# A nanobody interface on RecO

The surface this nanobody covers on RecO, a DNA repair protein from Bacteroidota, comprises a sheet of strands, neighbouring helices and loops, and a lysine-rich stretch near the C-terminus. All structures and binding effects described here are computed, and none has been measured.

Target sequence (possibly a single domain): MLTTNSNHTVNAITLRYLKYGDSSLIVSCYTLQYGLQSYMLKGVLSKGQKKIPRSFFEPLTILELQATENPENRLGFIKEAKVGYPFKSIPYDLNKKSLVFFLSEIIYQVVREEQSSNLLLYNYIYEKIIWLDKNQNVGIFHIKMMLDLTKYIGFYPNISNQKAPYFDLESGCMALIKPEDNYIKDPIKTYWLKILGIEFDEILEIQITKKYKLDILNSVIRYFELHLQQFKPPKSKKVLNEIFKTI

Starting nanobody: QVQLVESGGGSVQPGGSLRLSCVVSGYTFSIDEMGWFRQVPGKGLEWVSGIFTNTGSTYYADSVKGRFTISQDNAKNTVYLQMNSLKPEDTAMYYCAAVGITGGGEYEYDYWGKGTQVTVSS

Predicted starting complex, target first:
């Protein structure tokens, strides 16, 4: 039997939190060392013992924790937290805040299916949060990120036959014959191919009308619904759609 | 749509036991956490216990720790609250509640049952 109460340094990205009792939180984090983990944090809402700001638990905040781990499927415990990467823009930019709220819901659903840590996925998410903090004109960031995430979870689109007129969302492949249900065609298909074919830095150069952004996002959400078991469209989609109407 | 139905309440003498059940229907795979709350007339809701439905991890309010046990049977879509060594101050309306798999930042219990009465009196 291993001890469960030693403190460890944990590199964590916050996803969501729940208040419980009078002054305590349950915090869900995606961690480098342990994958998705939940942590108790007692007393953080009380004024007399406030060592850890509440702002640390806003979605997709990058932290370094001193925490216990629970190998017998019990909640861990946060003892200390400090900033792992200090945001320069995300907390002050409404569009970026909306994107991180939306993506925290997507990322939670992606990583909850994983049984262990995934170094490549953690590093991808970490790097792209930082990229978002540093860049402007990021209107398709969430779309590019969602499509990239499919690489780590086993249903990356197969676009090897780009001359085909359809992409079949159910099979995840290009199709010569119109599928009966759940497919995309031009112009949405061409936008998928463009987004899949570029490096992340190149998204700044893609011009997409507001109408097509919504259509592309909806098709990517449908792709997730078809391939990720138990997936539900994020609650924040309505807020994100309202922001897209203003951009 | 998710629905929660509690049962198993009743009257018991101090030191007795009851087991509450909460049956979940609708989109049950969209539930990550279940919890029990209680309300004494004239007081606010008090959180009692919670469970992560995927991992089975449990947690409790200090006032019930060691006396109450939350558990689940996923095959029946049911969460239980075993209440032992009951005290008169445990008298309350008991509610089960659920958190979905969506929601970022601060999230709350989205779904609530109608409650079941527990009365502990000599």
């Amino acid at each position: 039997m291993l001890t469960t109460n030693s403190n460890h340094t944990v590199n964590a990205i916050t996803l969501r939190y729940l208040k419980y009792g009078d002054s305590s939180l349950i915090v869900s984090c995606y961690t480098l060392q342990y994958g998705l983990q939940s942590y108790m944090l007692k007393g953080v809402l009380s004024k007399g013992q406030k060592k850890i700001p509440r702002s640390f638990f806003e979605p997709l905040t990058i932290l370094e924790l001193q925490a216990t781990e629970n190998p017998e499927n019990r909640l861990g415990f946060i003892k200390e937290a400090k900033v792992g990467y200090p945001f320069k823009s995300i907390p002050y930019d409404l569009n970026k805040k909306s994107l991180v709220f939306f993506l925290s819901e997507i990322i939670y659903q992606v990583v909850r299916e994983e049984q262990s840590s995934n170094l490549l996925l953690y590093n991808y998410i970490y790097e792209k949060i930082i990229w978002l903090d540093k860049n402007q004109n990021v209107g398709i960031f969430h779309i590019k990120m969602m499509l990239d995430l499919t690489k780590y979870i086993g249903f990356y689109p197969n676009i090897s036959n780009q001359k085909a007129p359809y992409f079949d969302l159910e099979s995840g492949c290009m199709a010569l014959i119109k599928p009966e249900d759940n497919y995309i065609k031009d112009p949405i298909k061409t936008y998928w191919l463009k987004i899949l074919g570029i490096e992340f830095d190149e998204i700044l150069e893609i011009q997409i009308t507001k109408k097509y952004k919504l259509d592309i996002l909806n098709s990517v959400i449908r792709y997730f619904e078809l391939h990720l078991q138990q997936f539900k469209p994020p609650k924040s989609k309505k807020v994100l759609n309202e922001i897209f109407k203003t951009i | 749509q998710v629905q929660l139905v509690e049962s198993g309440g009743g009257s018991v003498q101090p030191g007795g036991s009851l087991r509450l059940s909460c049956v979940v229907s609708g989109y049950t795979f969209s539930i990550d956490e279940m919890g029990w709350f209680r309300q004494v007339p004239g007081k606010g809701l008090e959180w009692v216990s919670g469970i992560f439905t995927n991992t089975g991890s449990t947690y409790y309010a200090d006032s019930v720790k060691g006396r109450f046990t939350i558990s689940q049977d996923n095959a029946k879509n049911t969460v239980y609250l075993q209440m032992n060594s009951l005290k008169p101050e445990d008298t309350a309306m008991y509610y089960c509640a659920a958190v979905g798999i969506t929601g970022g930042g601060e999230y709350e219990y989205d779904y609530w049952g109608k409650g079941t009465q527990v009365t502990v009196s000599s």

Numbering runs sequentially along each chain, without an antibody scheme. Substitutions are always in the binder, and each round is compared with the running best.

## The target strand and its neighbours

Round 1 combines D32Y, S57G and Y107D, which together are predicted to be harmful. No reliable binding arrangement emerges. Originally, D32 in CDR1 forms salt bridges with target R16 and R112, S57 in CDR2 hydrogen-bonds to target N73, and Y107 in CDR3 lies along target R16–L18. Lost charge pairing or packing could each be responsible.

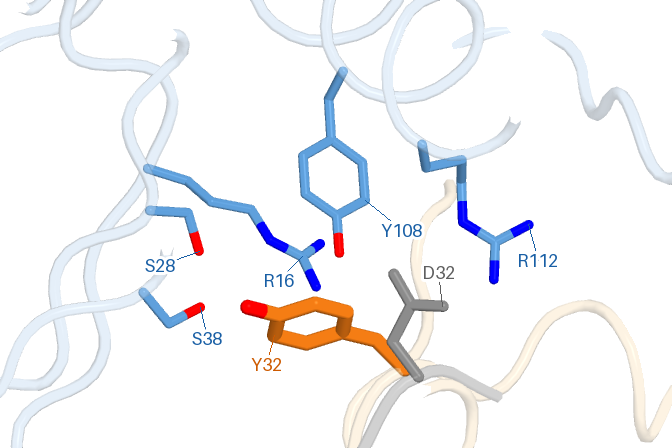
D32Y, overlaid on the earlier pose, near target R16, Y108 and R112, with the old side chain gray, the new one orange and target residues blue. Here and below, any dashes link polar atoms that lie close in one sampled model; only those that persist from model to model count as bonds in the text.

In round 2, G105S is also predicted to be harmful. This CDR3 glycine makes backbone hydrogen bonds with target L15 and Y17, and with serine the pose becomes uncertain. So close an approach may leave little room for a side chain.

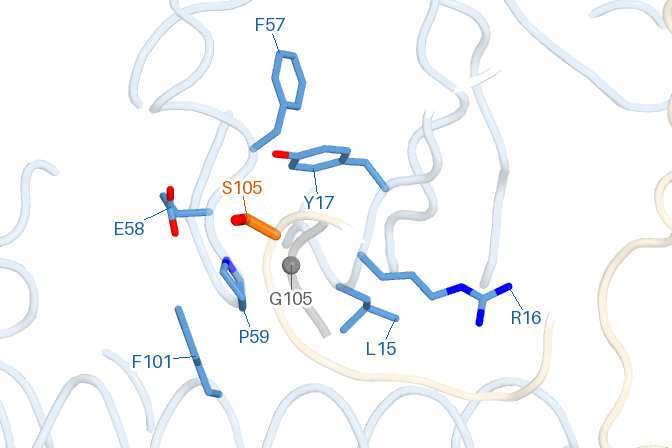
G105S beside target L15, R16, Y17 and P59.

Round 3 makes Y107L, which is predicted to be very helpful and enters the running best. Leucine keeps tyrosine's packing against target R16, Y17 and L18 and its backbone bond to Y17. Binder I101 gains a backbone bond to target R16, while CDR2 sheds some packing. The smaller hydrophobic side chain may let CDR3 settle better, though the contacts hardly explain the size of the gain.

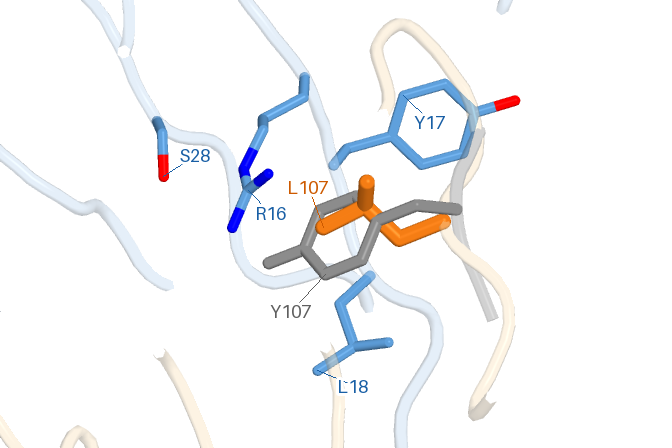
Y107L against target R16, Y17 and L18.

## CDR2 and the CDR3 backbone

For S57Y, Y59L and G103T in round 4, the prediction is strongly harmful. In the running best, binder S57 bonds to target N73, binder Y59 covers target Y20, I26, M40 and L75, and the backbone of binder G103 bonds to target R16 and E105. The variant cannot be placed with confidence, and no single cause can be assigned.

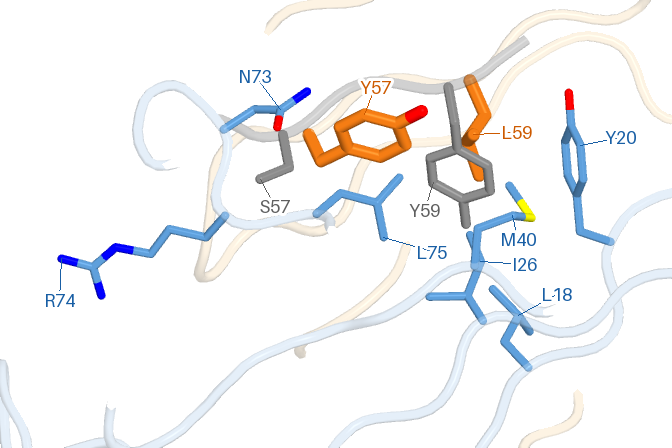
Y59L and S57Y near target Y20, I26, M40, N73 and L75.

Round 5 tests F52S, predicted to be harmful. The CDR2 phenylalanine rests on target I26, whereas serine makes no lasting contact, and binder E106 loses a salt bridge with target R54. A small polar group probably leaves this hydrophobic spot uncovered.

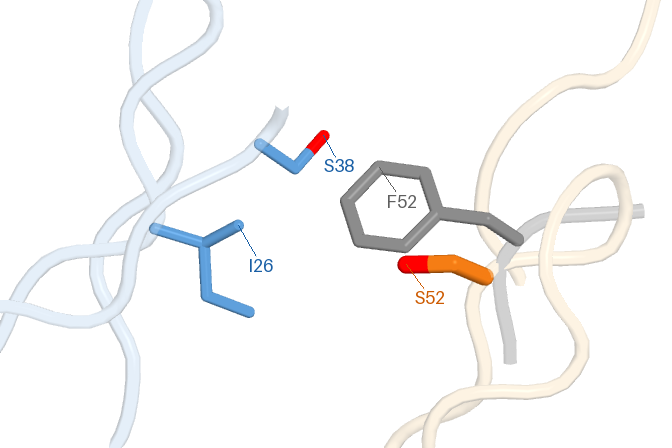
F52S beside target I26 and S38.

G100W, in round 6, is predicted to be very harmful. The glycine backbone bonds to target R16, but tryptophan only grazes R16 and K235. Binder T102 also loses its bond to target R16 and its packing on K235, suggesting that the bulk displaces this part of CDR3.

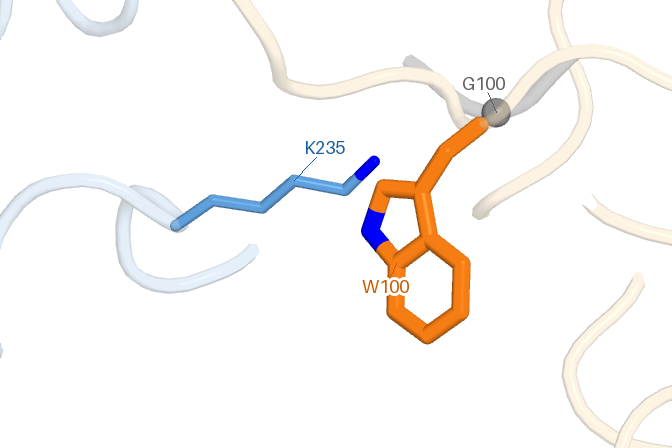
G100W near target K235.

Round 7 joins T55I, Y59L and G100H, with a strongly harmful predicted effect. Binder I55 packs against target R74, which threonine only brushed, while binder L59 loses tyrosine's contact with target Y20. H100 leans on target K235 instead of bonding to R16, and binder T102 loses the same contacts as before. That repetition points toward position 100 without clearing the other substitutions.

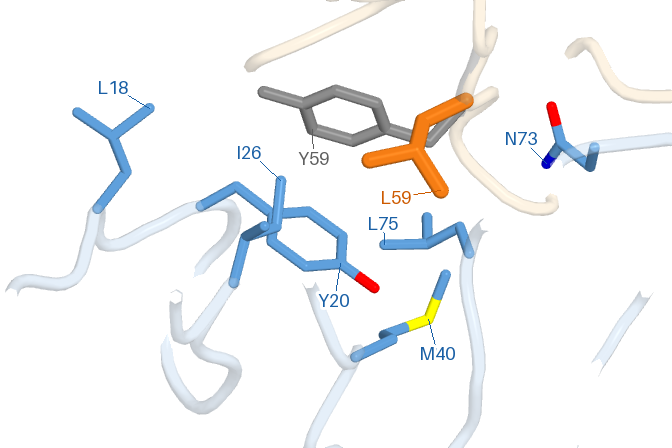
Y59L among target Y20, I26, M40 and L75.

## The basic patch and the CDR3 contacts

The pair S57R and T102D in round 8 is predicted to be helpful, and both join the running best. Binder D102 keeps threonine's backbone bond to target R16 and adds a salt bridge with K232, a natural match for this positively charged stretch. Binder R57 stays against target L75 but gives up serine's bond to N73. Neither substitution is tested alone, so the credit cannot be divided.

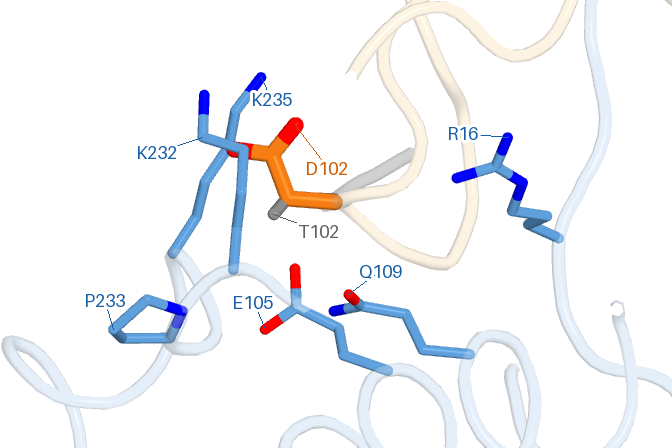
T102D near target R16, K232 and K235.

Round 9 introduces F29N, I101W and E106W, a set predicted to be very harmful. Beforehand, binder F29 touches target Q230, binder I101 nestles among target Q109, R112 and Q230–K232, and binder E106 pairs with target K19 and R54. Afterwards no dependable pose remains, perhaps through crowding or lost salt bridges.

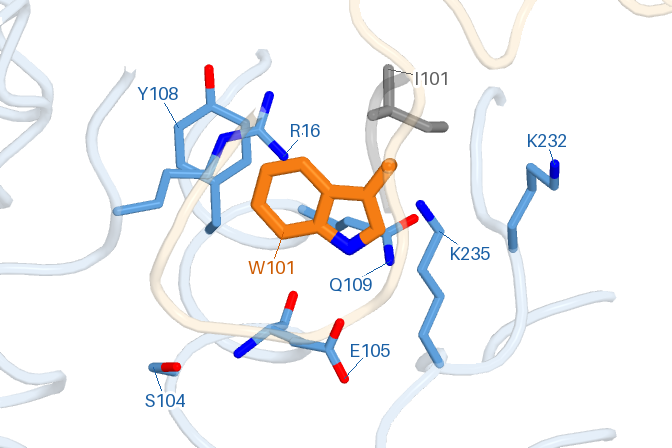
I101W, overlaid on the earlier pose, near target R16, Q109 and K232.

A strongly harmful effect is likewise predicted for G56A, G105N and L107H in round 10. The model no longer settles on a complex. All the replaced residues make backbone bonds, G56 to target N73 and the others to the target strand around Y17. Added bulk at the glycines, or polarity at 107, may disturb this close fit.

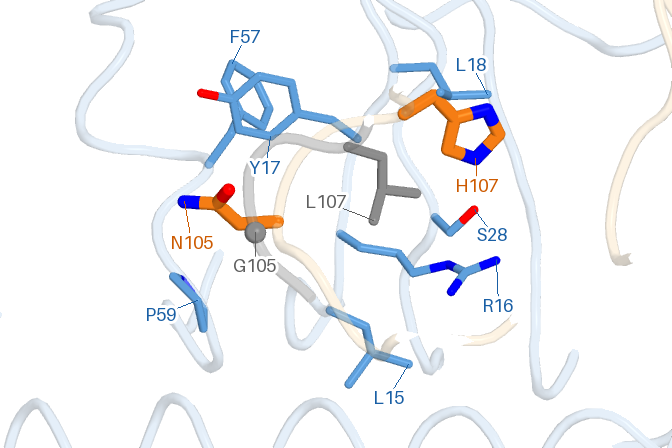
G105N and L107H, overlaid on the earlier pose, along target L15, R16, Y17 and L18.

Round 11 takes I101W alone, and it is predicted to be very harmful. Isoleucine's packing and its backbone bond to target R16 give way to an unresolved pose. Tryptophan is probably too large for the space between the target helix and C-terminal stretch, which would suffice to explain round 9.

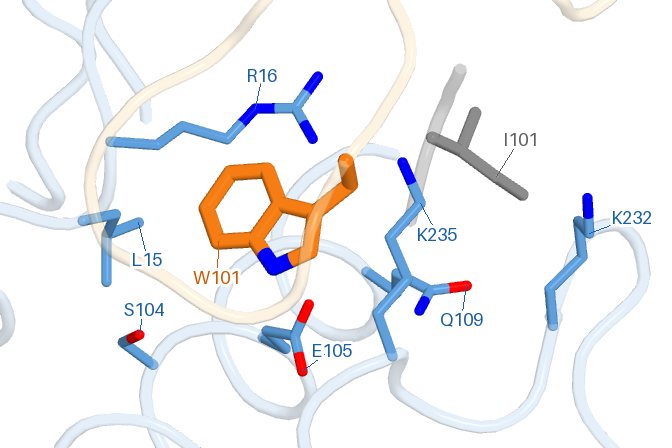
I101W alone, overlaid on the earlier pose, among target R16, E105, Q109 and K232.

## The CDR1 and CDR2 margins

In round 12, F29S and T53V are predicted to be harmless but bring no gain, so the running best stands. Binder S29 still touches target Q230, suggesting that the ring is dispensable. In CDR2, V53 loses threonine's faint contact with target R112.

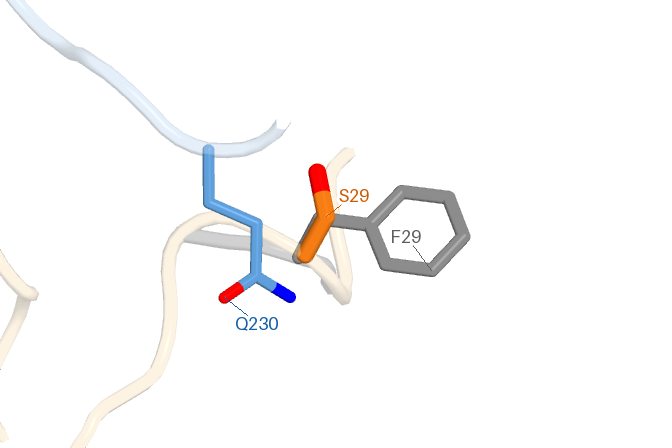
F29S beside target Q230.

Round 13 tries G56P, predicted to be about neutral, and it is not retained. Proline only skims target N73, losing glycine's backbone hydrogen bond. That bond apparently contributes little, or proline's rigidity compensates.

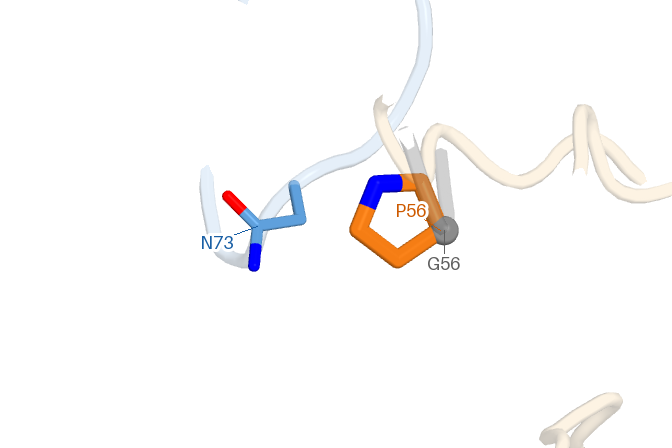
G56P beside target N73.

Round 14 combines F29S, E33H and T53V, which are predicted to be helpful and all pass into the running best. Binder S29 and V53 have little or no target contact. H33 in CDR1 packs on target L18 as glutamate did, and binder T55 gains a backbone bond to target N73. Comparison with round 12 credits E33H in this background, perhaps because a largely neutral ring suits leucine better than a carboxylate does.

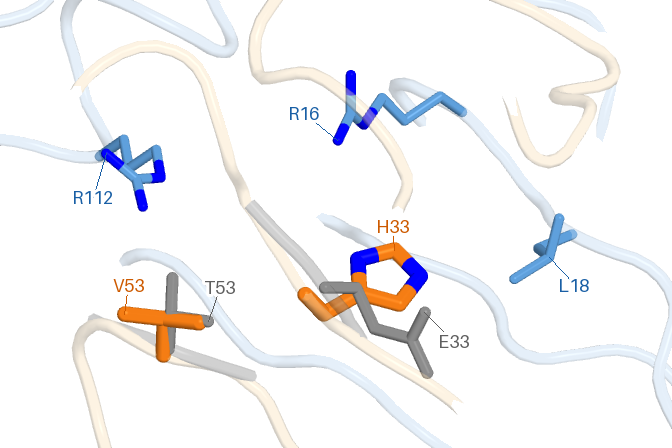
E33H and T53V near target R16, L18 and R112.

## CDR3 beside the lysines and the strand

Y27H with G100R, in round 15, is predicted to be highly harmful. In CDR1, H27 keeps only a trace of tyrosine's contact with target K232. Binder R100 loses the backbone bond to target R16 and puts a positive charge beside K235. Repulsion may compound the crowding suspected for other large residues here, although Y27H could contribute.

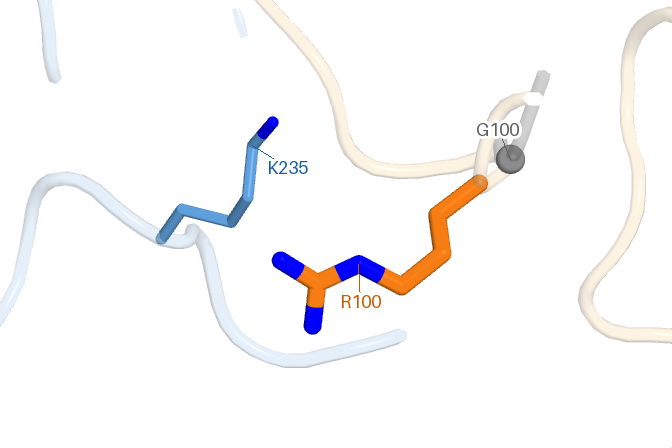
G100R next to target K235.

Round 16 applies G105S to the current running best, and it is again predicted to be harmful. This time the complex holds: serine touches target P59 and keeps the backbone bond to Y17, but loses the one to L15. Binder D102 and G103 lose their bonds to target R16 and E105, respectively, consistent with a small side chain shifting the loop.

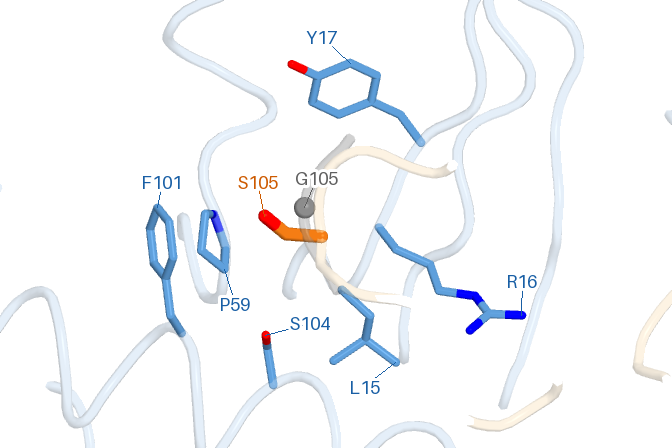
G105S among target L15, R16, Y17 and P59.

## What the target wants from a binder

The overall best design is that of round 14, carrying F29S, E33H, T53V, S57R, T102D and Y107L. It has a confidently modelled interface and is predicted to bind far better than the start.

Its sequence: QVQLVESGGGSVQPGGSLRLSCVVSGYTSSIDHMGWFRQVPGKGLEWVSGIFVNTGRTYYADSVKGRFTISQDNAKNTVYLQMNSLKPEDTAMYYCAAVGIDGGGELEYDYWGKGTQVTVSS

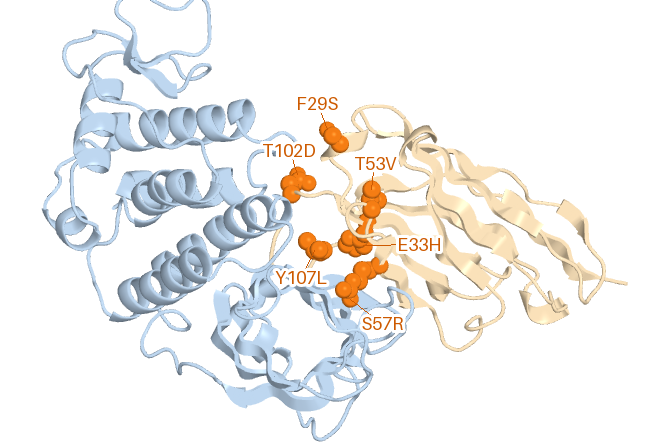
The whole final complex, with the target pale blue, the binder pale orange and side chains that differ from the start as orange spheres.

The predictions favor a CDR3 whose backbone lies close against target L15–Y17, with glycine at binder positions 100 and 105. They favor moderately sized hydrophobic residues at 101 and 107, histidine over glutamate at 33 beside target L18, and phenylalanine at 52 over target I26. Tyrosine at binder 59 covers the same hydrophobic patch, though it is never changed alone.

In the final model, acidic binder residues meet basic target ones: D32 pairs with R16 and R112, D62 with K42, E106 with K19, and D110 with K235. These pairings are not individually tested. Binder D102 and R57 are favored as a pair; in this model D102 packs against target K232 and K235 without its earlier salt bridge, and R57 pairs with target E69.

Binder positions 29, 53 and 56 appear tolerant. The predictions argue against bulk or positive charge at 100, tryptophan at 101, a small polar residue at 52, and even a small side chain at 105.